A binder at this site has to cover a hydrophobic patch surrounded by charge. The target, a RelE/StbE family addiction module toxin from Bacilli, presents leucines, isoleucines and valines on its helices and a neighbouring strand, with acidic residues and arginines close by. Every structure and binding effect described here was computed, and none was measured.

Target sequence: MNEYRIEVSESAQNDLREIVRYIQTDLTSPGTAEHFLDGIEKMLEQLAFMPQKFQYVRDDYLASKEYRYTRYKSYLIFYTVDDNHHFVYIHRILNSSRQWEYLI

Starting nanobody: DVQLVESGGGLVHPGGSLRLSCAASGRTDNVETMGWFRQAPGKDREFVAAIRLLVGKAYYADSVQGRFTISRDNDKNSVYLQMNSLKPEDTAVYYCAATPTFFRAKPEDYYAYWGRGTQVTVSS

This is the structural model for those sequences.
């Protein structure tokens, strides 16, 4: 079983930074921010070994582009898989309550 | 771009201590993880320690756990490696490294920026 390389987009890195800032500052909970990032890291580890594990998004257009997602707490991790080059591209990490169809 | 400058290497006796420093400059606003790797003569470069700058989470190789402590000073864009109870096996060139990603602090191929290295020699 070949491990996939994880590529995290600049947008997804910014998404993570904003979520962490919110947790640390607005919720004043630094321990929760660390736990959140640990959870994200565990999800990305799963994708590195079994990237086809999670379902396509339910939007017809995005599904036709093979966008998949997984959930961690209230957040969705949107990604695509390049089987030819063995990498997973993380596009966005967005709160599930947002209109993410227009943000991806 | 990001430039990394290490300092604090040297010669110490077994059981001694050293404190390594790494200062980052340039486009440091995108650096999320900084760490230390080391390479002994004739060996592959190996992970030593890393810290996520935003939350302060530290990671250590098993071989240094309990002896080394990584810390950060975000105001100075710097990280430090306090190395205690040094052993001859710790002799190596120590490299500072940095990456914009939150993912995987240990594999070196996830690190985008590298310093030139500083020599640490533990010998009687």
């Amino acid at each position: 079983m070949n491990e996939y390389r994880i590529e995290v987009s600049e947008s997804a890195q910014n998404d993570l930074r904003e979520i962490v800032r919110y947790i640390q500052t607005d919720l004043t909970s630094p321990g929760t921010a660390e736990h959140f990032l640990d959870g994200i890291e565990k999800m990305l580890e799963q994708l590195a070994f079994m990237p086809q594990k999670f379902q396509y998004v339910r939007d017809d257009y995005l599904a036709s582009k093979e966008y998949r997602y997984t959930r961690y707490k209230s957040y969705l991790i949107f990604y695509t898989v390049d089987d030819n080059h063995h990498f997973v591209y993380i596009h966005r990490i967005l709160n599930s309550s947002r209109q993410w169809e227009y943000l991806i | 771009d990001v430039q990394l400058v290490e300092s604090g290497g040297g010669l110490v006796h077994p059981g001694g201590s050293l404190r390594l420093s790494c200062a980052a400059s340039g486009r440091t606003d995108n650096v999320e993880t900084m760490g230390w790797f080391r390479q002994a003569p004739g060996k592959d470069r190996e992970f030593v320690a890393a810290i996520r700058l935003l939350v302060g989470k530290a990671y250590y190789a098993d071989s240094v756990q309990g002896r080394f402590t990584i810390s950060r000073d975000n105001d100075k864009n710097s990280v430090y490696l306090q190395m205690n109870s040094l052993k001859p096996e710790d002799t190596a060139v120590y490299y500072c490294a940095a990456t914009p990603t939150f993912f995987r602090a240990k594999p070196e191929d996830y690190y985008a920026y590298w310093g030139r290295g500083t020599q640490v020699t533990v010998s009687s």

Numbering runs sequentially along each chain, without an antibody scheme. The nanobody's CDR2 lay against the helices around target V20 and L37, while CDR3 reached from target Q13 past L44 to the strand carrying R5 and I6. Every substitution was made in the nanobody, on the best design so far, called the reference.

Trial 1 combined R52P with R104V and was far inferior by the score. In CDR2, R52 had rested against target L37 and formed salt bridges with D38 and E41. In CDR3, R104 had paired with target E3 and E45. The variant could not be placed reliably, so its contacts are unknown. Lost charge pairing or a backbone distorted by proline could have contributed.

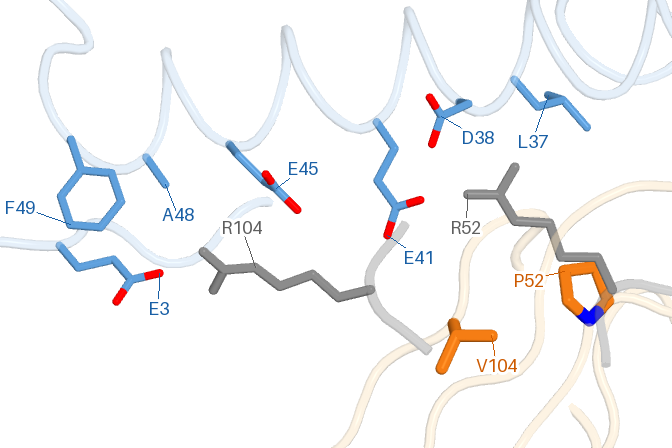
R52P and R104V near target E3, L37, D38, E41 and E45, with old side chains gray, new ones orange and target residues blue. Throughout, dashed lines are the polar contacts of just the one model drawn; the text counts only contacts that most of the models share.

V31T and P100R, in trial 2, were predicted to improve binding. Position 31 in CDR1 had no persistent contact before or after, and R100 in CDR3 kept the proline's backbone hydrogen bond to target Q13. The neighbouring T101 gained a contact with target V8. Removing proline may have let the loop settle differently, though neither substitution was isolated. Both entered the reference.

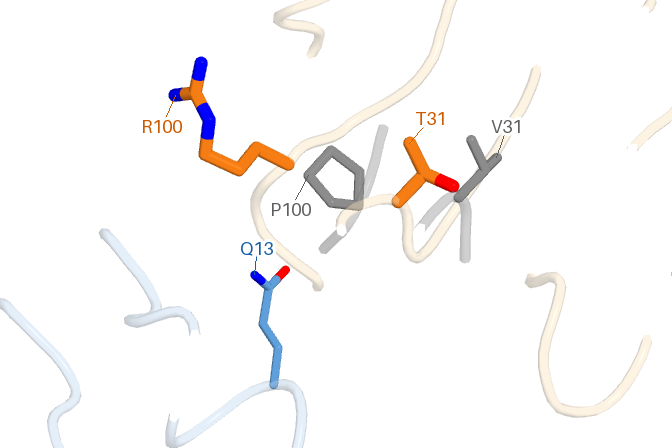
P100R and V31T, shown with target Q13.

Trial 3 tested R104F with D109G, both in CDR3, and left predicted binding about the same. F104 exchanged a salt bridge to target E3 for hydrophobic contact with I6 and L44. G109 lost the salt bridge to target R5, while both positions kept their backbone hydrogen bonds. New packing may have offset the lost charge pairs, and the reference stood.

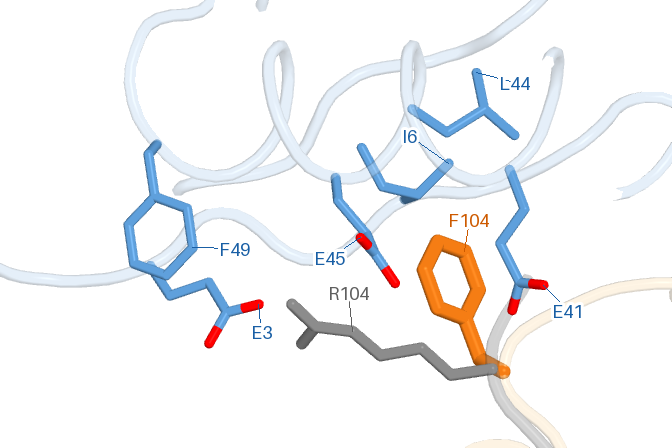
R104F beside target E3, I6, E41 and L44.

The pair in trial 4, F102N and D109Y, was inferior by the score. The CDR3 ring of F102 had lain against target L16, L37, I40 and E41, whereas asparagine only hydrogen-bonded to the backbone of I6. Y109 gave up the R5 salt bridge and hydrogen-bonded to target E3. A small polar side chain probably covered this nonpolar patch poorly, although the tyrosine may have shared the cost.

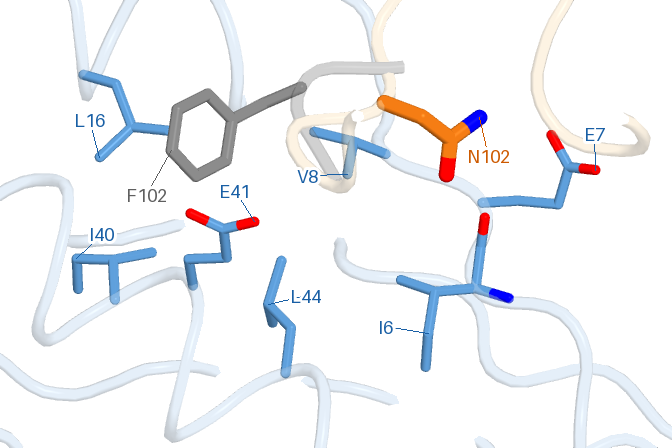
F102N among target I6, L16, I40 and E41.

In trial 5, D29T with F103Y was predicted to impair binding severely. D29 in CDR1 had made a backbone hydrogen bond with target R17, and F103 in CDR3 had nestled against I6, E41, L44 and E45. No dependable binding arrangement emerged. An added hydroxyl can be costly in a tight hydrophobic space, but that explanation remained conjecture.

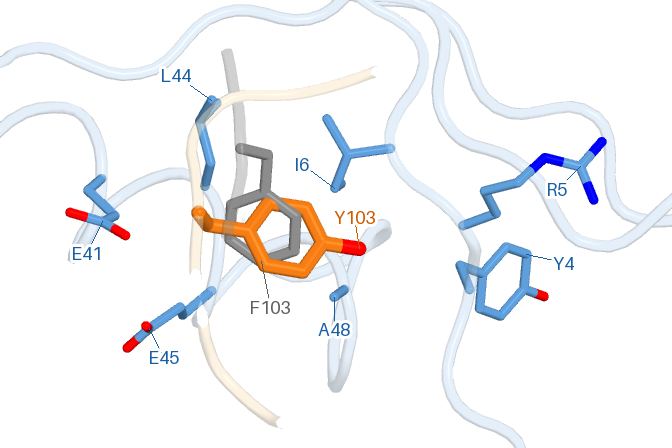
F103Y with target I6, E41, L44 and E45.

Trial 6 brought back R104F, now with P107R, and proved superior by the score. F104 met target I6, while R107, at a CDR3 position that had made no lasting contact, took over the salt bridge to E3. Nanobody F103 shifted from I6 toward target L16 and L37. Compared with trial 3, this suggested a benefit from adding the ring while keeping a partner for E3, although D109 was also retained this time. Both substitutions were carried forward.

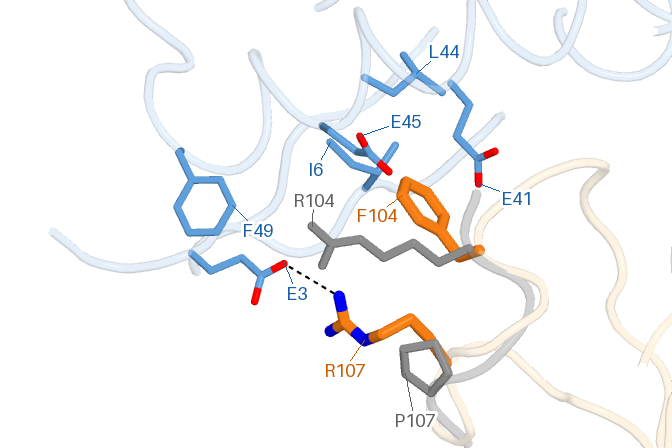
R104F and P107R near target E3, I6 and L44.

D29L and F103Y were predicted to impair binding in trial 7. L29 lost the backbone hydrogen bond to target R17. Y103 hydrogen-bonded to the backbone of target I6 and touched V8, but left L16, L37 and I40. The hydroxyl appeared to draw the ring out of its hydrophobic seat. Both tyrosine variants also altered D29, however, so the loss could not be assigned to position 103 alone.

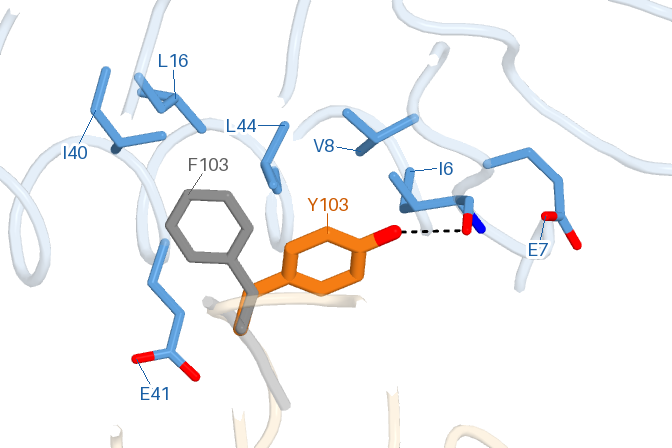
F103Y amid target I6, V8, L16, I40 and L44.

With L54F and Y110E, trial 8 came out far inferior by the score. In CDR2, F54 kept the leucine's contact with target V20 and added Q24. In CDR3, Y110 had lain against target R5 and I6 and hydrogen-bonded to the I6 backbone, but glutamate held none of this despite the nearby positive charge. Nanobody R107 and D109 also lost their links to E3 and R5, suggesting that the tyrosine had steadied this end of the loop.

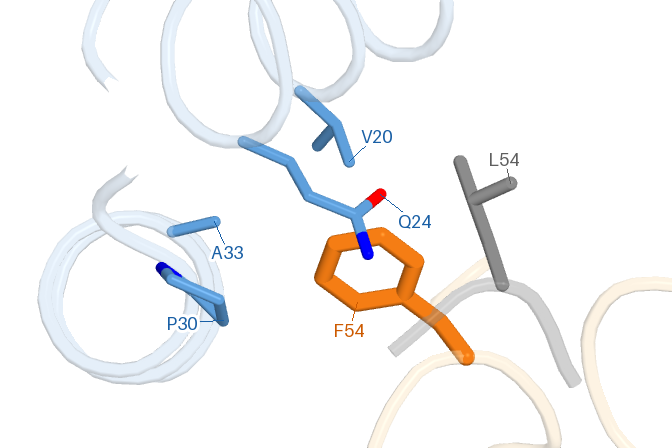
L54F next to target V20 and Q24.

R52T and R100Q made little difference to predicted binding in trial 9, and neither was kept. T52 gave up the contact with target L37 and the salt bridges to D38 and E41, while Q100 preserved the backbone bond to Q13. Those salt bridges were apparently worth less than they looked, perhaps because exposed charges are already well solvated.

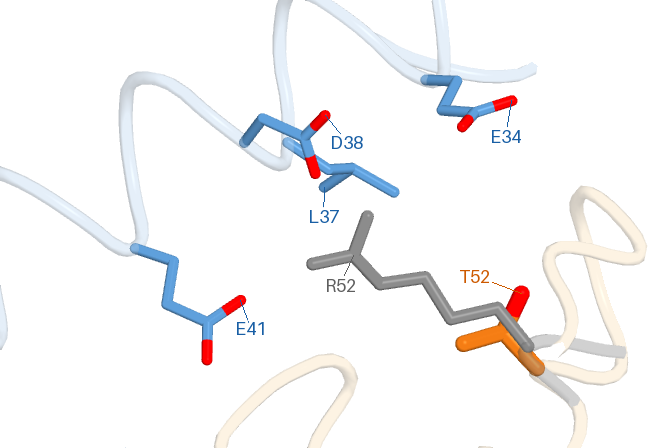
R52T facing target L37, D38 and E41.

Trial 10, R100H with F102I, was likewise level by the score and left the reference in place. H100 maintained the backbone bond to target Q13. I102 lost the ring's contacts with target R17 and L37, but stayed against L16 and gained packing and a backbone hydrogen bond at Q13. Taken with the asparagine result, this suggested that position 102 needed hydrophobicity more than aromaticity.

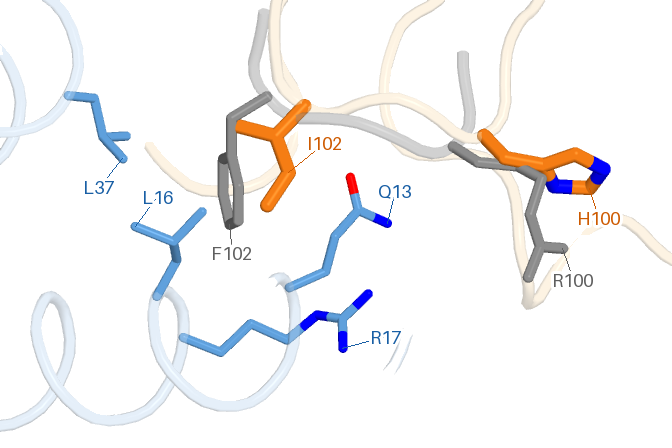
F102I and R100H with target Q13, L16, R17 and L37.

For trial 11, the substitutions R52L and T99S were predicted to improve binding. L52 only grazed target L37 and could form no salt bridges, and position 99 in CDR3 had no stable contact in either form. The contacts did not explain the gain. Since threonine at 52 had brought no improvement, simply removing the arginine was probably not the whole story. This pair joined the reference.

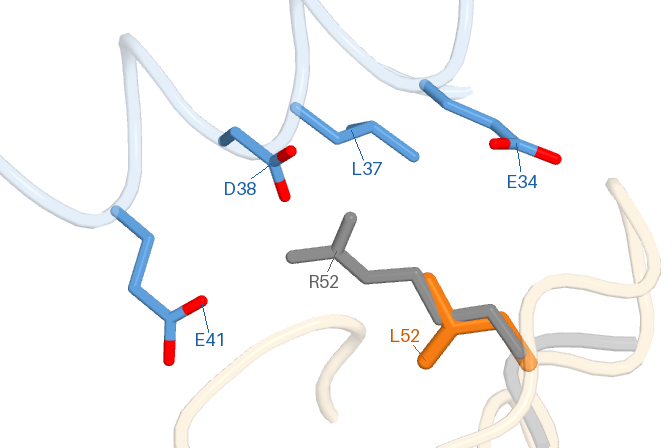
R52L near target L37, D38 and E41.

Trial 12 introduced R100S and F103R, and the result was far inferior by the score. S100 retained the backbone bond to target Q13. R103 reached the backbone of target I6 and lay along V8 and L44, abandoning the phenylalanine's contacts with L16, L37, I40 and E41. The likely costs were an unfilled hydrophobic hollow and a charge in largely nonpolar surroundings.

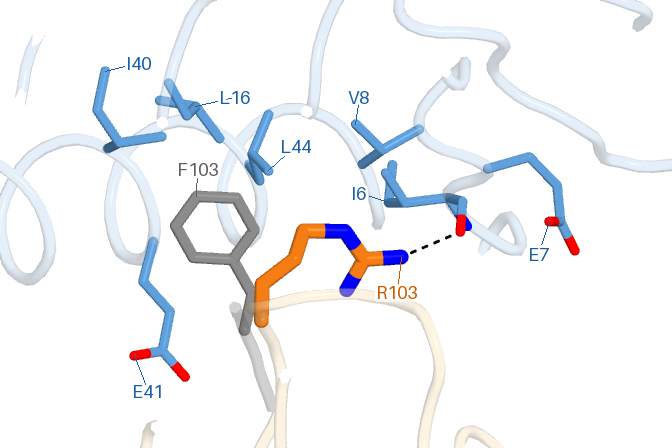
F103R among target I6, V8, L16, I40 and L44.

A large predicted impairment of binding followed R100Q with F103K in trial 13. Q100 again held target Q13 through the backbone, while K103 touched I6, V8 and L44 and vacated the same hollow. Because R100Q had been tolerated in trial 9, the lysine was the more probable cause. Nearby target E41 did not appear to make this a good place for a cation.

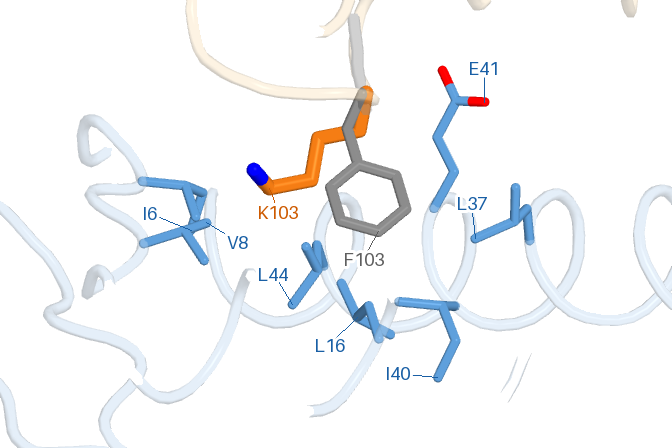
F103K with target I6, V8, L16, L37, I40 and L44.

Trial 14 paired A58T in CDR2 with K106R in CDR3, and predicted binding was essentially unchanged. Neither position engaged the target consistently, before or after, so these modest changes presumably had little to act on. They were not retained.

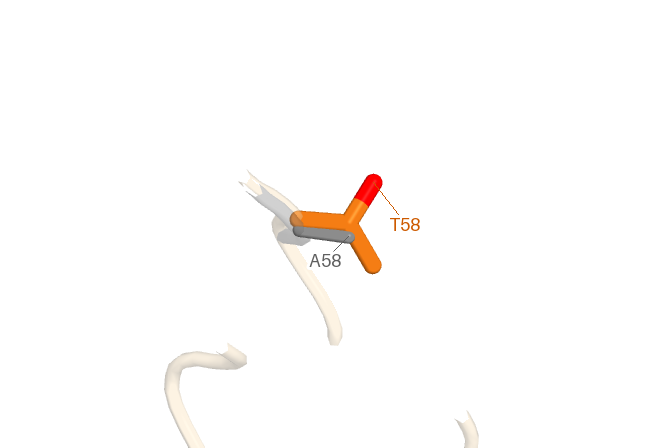
A58T, with no target residue close enough to be drawn.

R107K with D109G, in trial 15, was comparable by the score and was also set aside. Lysine preserved the salt bridge to target E3, and glycine preserved the backbone hydrogen bond to R5. Either cation therefore seemed adequate at 107, while the useful part of residue 109 appeared to be its main chain.

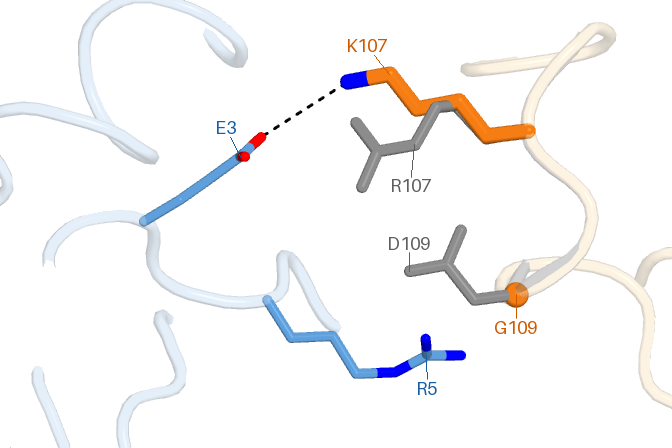
R107K and D109G beside target E3 and R5.

In trial 16, L54V and Y110R were predicted to impair binding. The shorter V54 stayed against target V20 and made a backbone hydrogen bond to Q24, but lost R17. R110 kept the hydrogen bond to the I6 backbone, yet no longer packed against that residue and brought its positive charge close to target R5. Nanobody D109 also lost its bond to R5. Repulsion and reduced packing were both plausible causes.

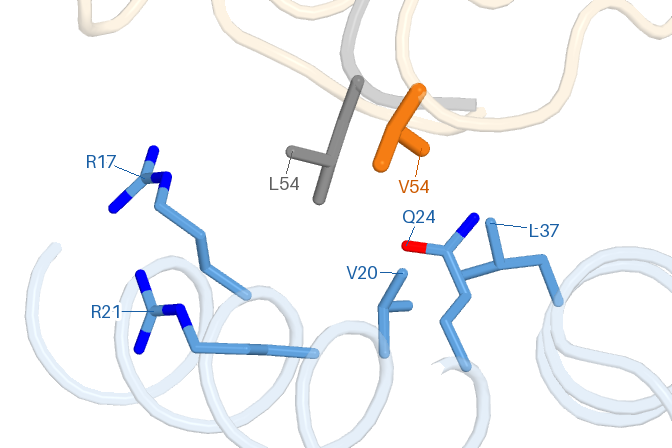
L54V near target R17, V20 and Q24.

Trial 17 combined L54E and K57M in CDR2 and was far inferior by the score. E54 formed a salt bridge with target R21 but left V20. M57 traded the lysine's salt bridge to target D38 for packing along A33, E34 and L37, while nanobody V55 moved from E34 and L37 toward V20. The new contacts apparently did not repay this rearrangement, and the two substitutions could not be separated.

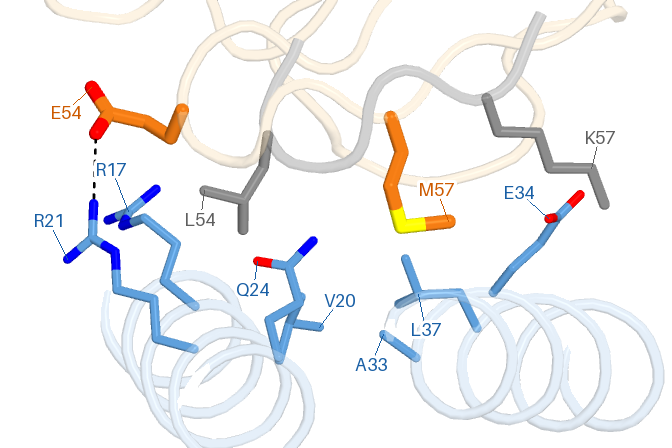
L54E and K57M with target R17, V20, R21, E34 and L37.

The best design overall was the reference from trial 11, carrying V31T, R52L, T99S, P100R, R104F and P107R. It was far superior to the starting nanobody by the score, and its interface was predicted with confidence.

Final nanobody: DVQLVESGGGLVHPGGSLRLSCAASGRTDNTETMGWFRQAPGKDREFVAAILLLVGKAYYADSVQGRFTISRDNDKNSVYLQMNSLKPEDTAVYYCAASRTFFFAKREDYYAYWGRGTQVTVSS

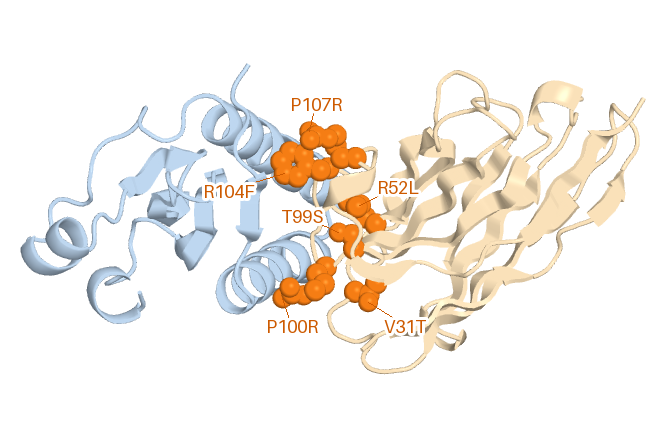
The whole final complex, with the target pale blue, the nanobody pale orange and side chains that differ from the start as orange spheres.

For this target, the predictions favored a hydrophobic CDR3 centre. Nanobody F103 covered target L16, L37, I40 and L44, flanked by phenylalanine or isoleucine at 102 and by F104 against I6 and L44. At the strand, they favored Y110 against target R5 and I6, with arginine or lysine at 107 to meet E3. In CDR2, the preferred design kept L54 against target V20, V55 against L37 and K57 paired with D38, while E32 in CDR1 paired with R17 but was never varied. Positions 100 and 109 bonded through their backbones and accepted several side chains, and position 52 needed no salt bridges.

The predictions argued against a hydroxyl or positive charge at 103, a small polar residue at 102, either charge at 110, and replacing L54, although each was tested alongside another substitution. New hydrogen bonds and salt bridges generally did not compensate for uncovering the target's hydrophobic surface.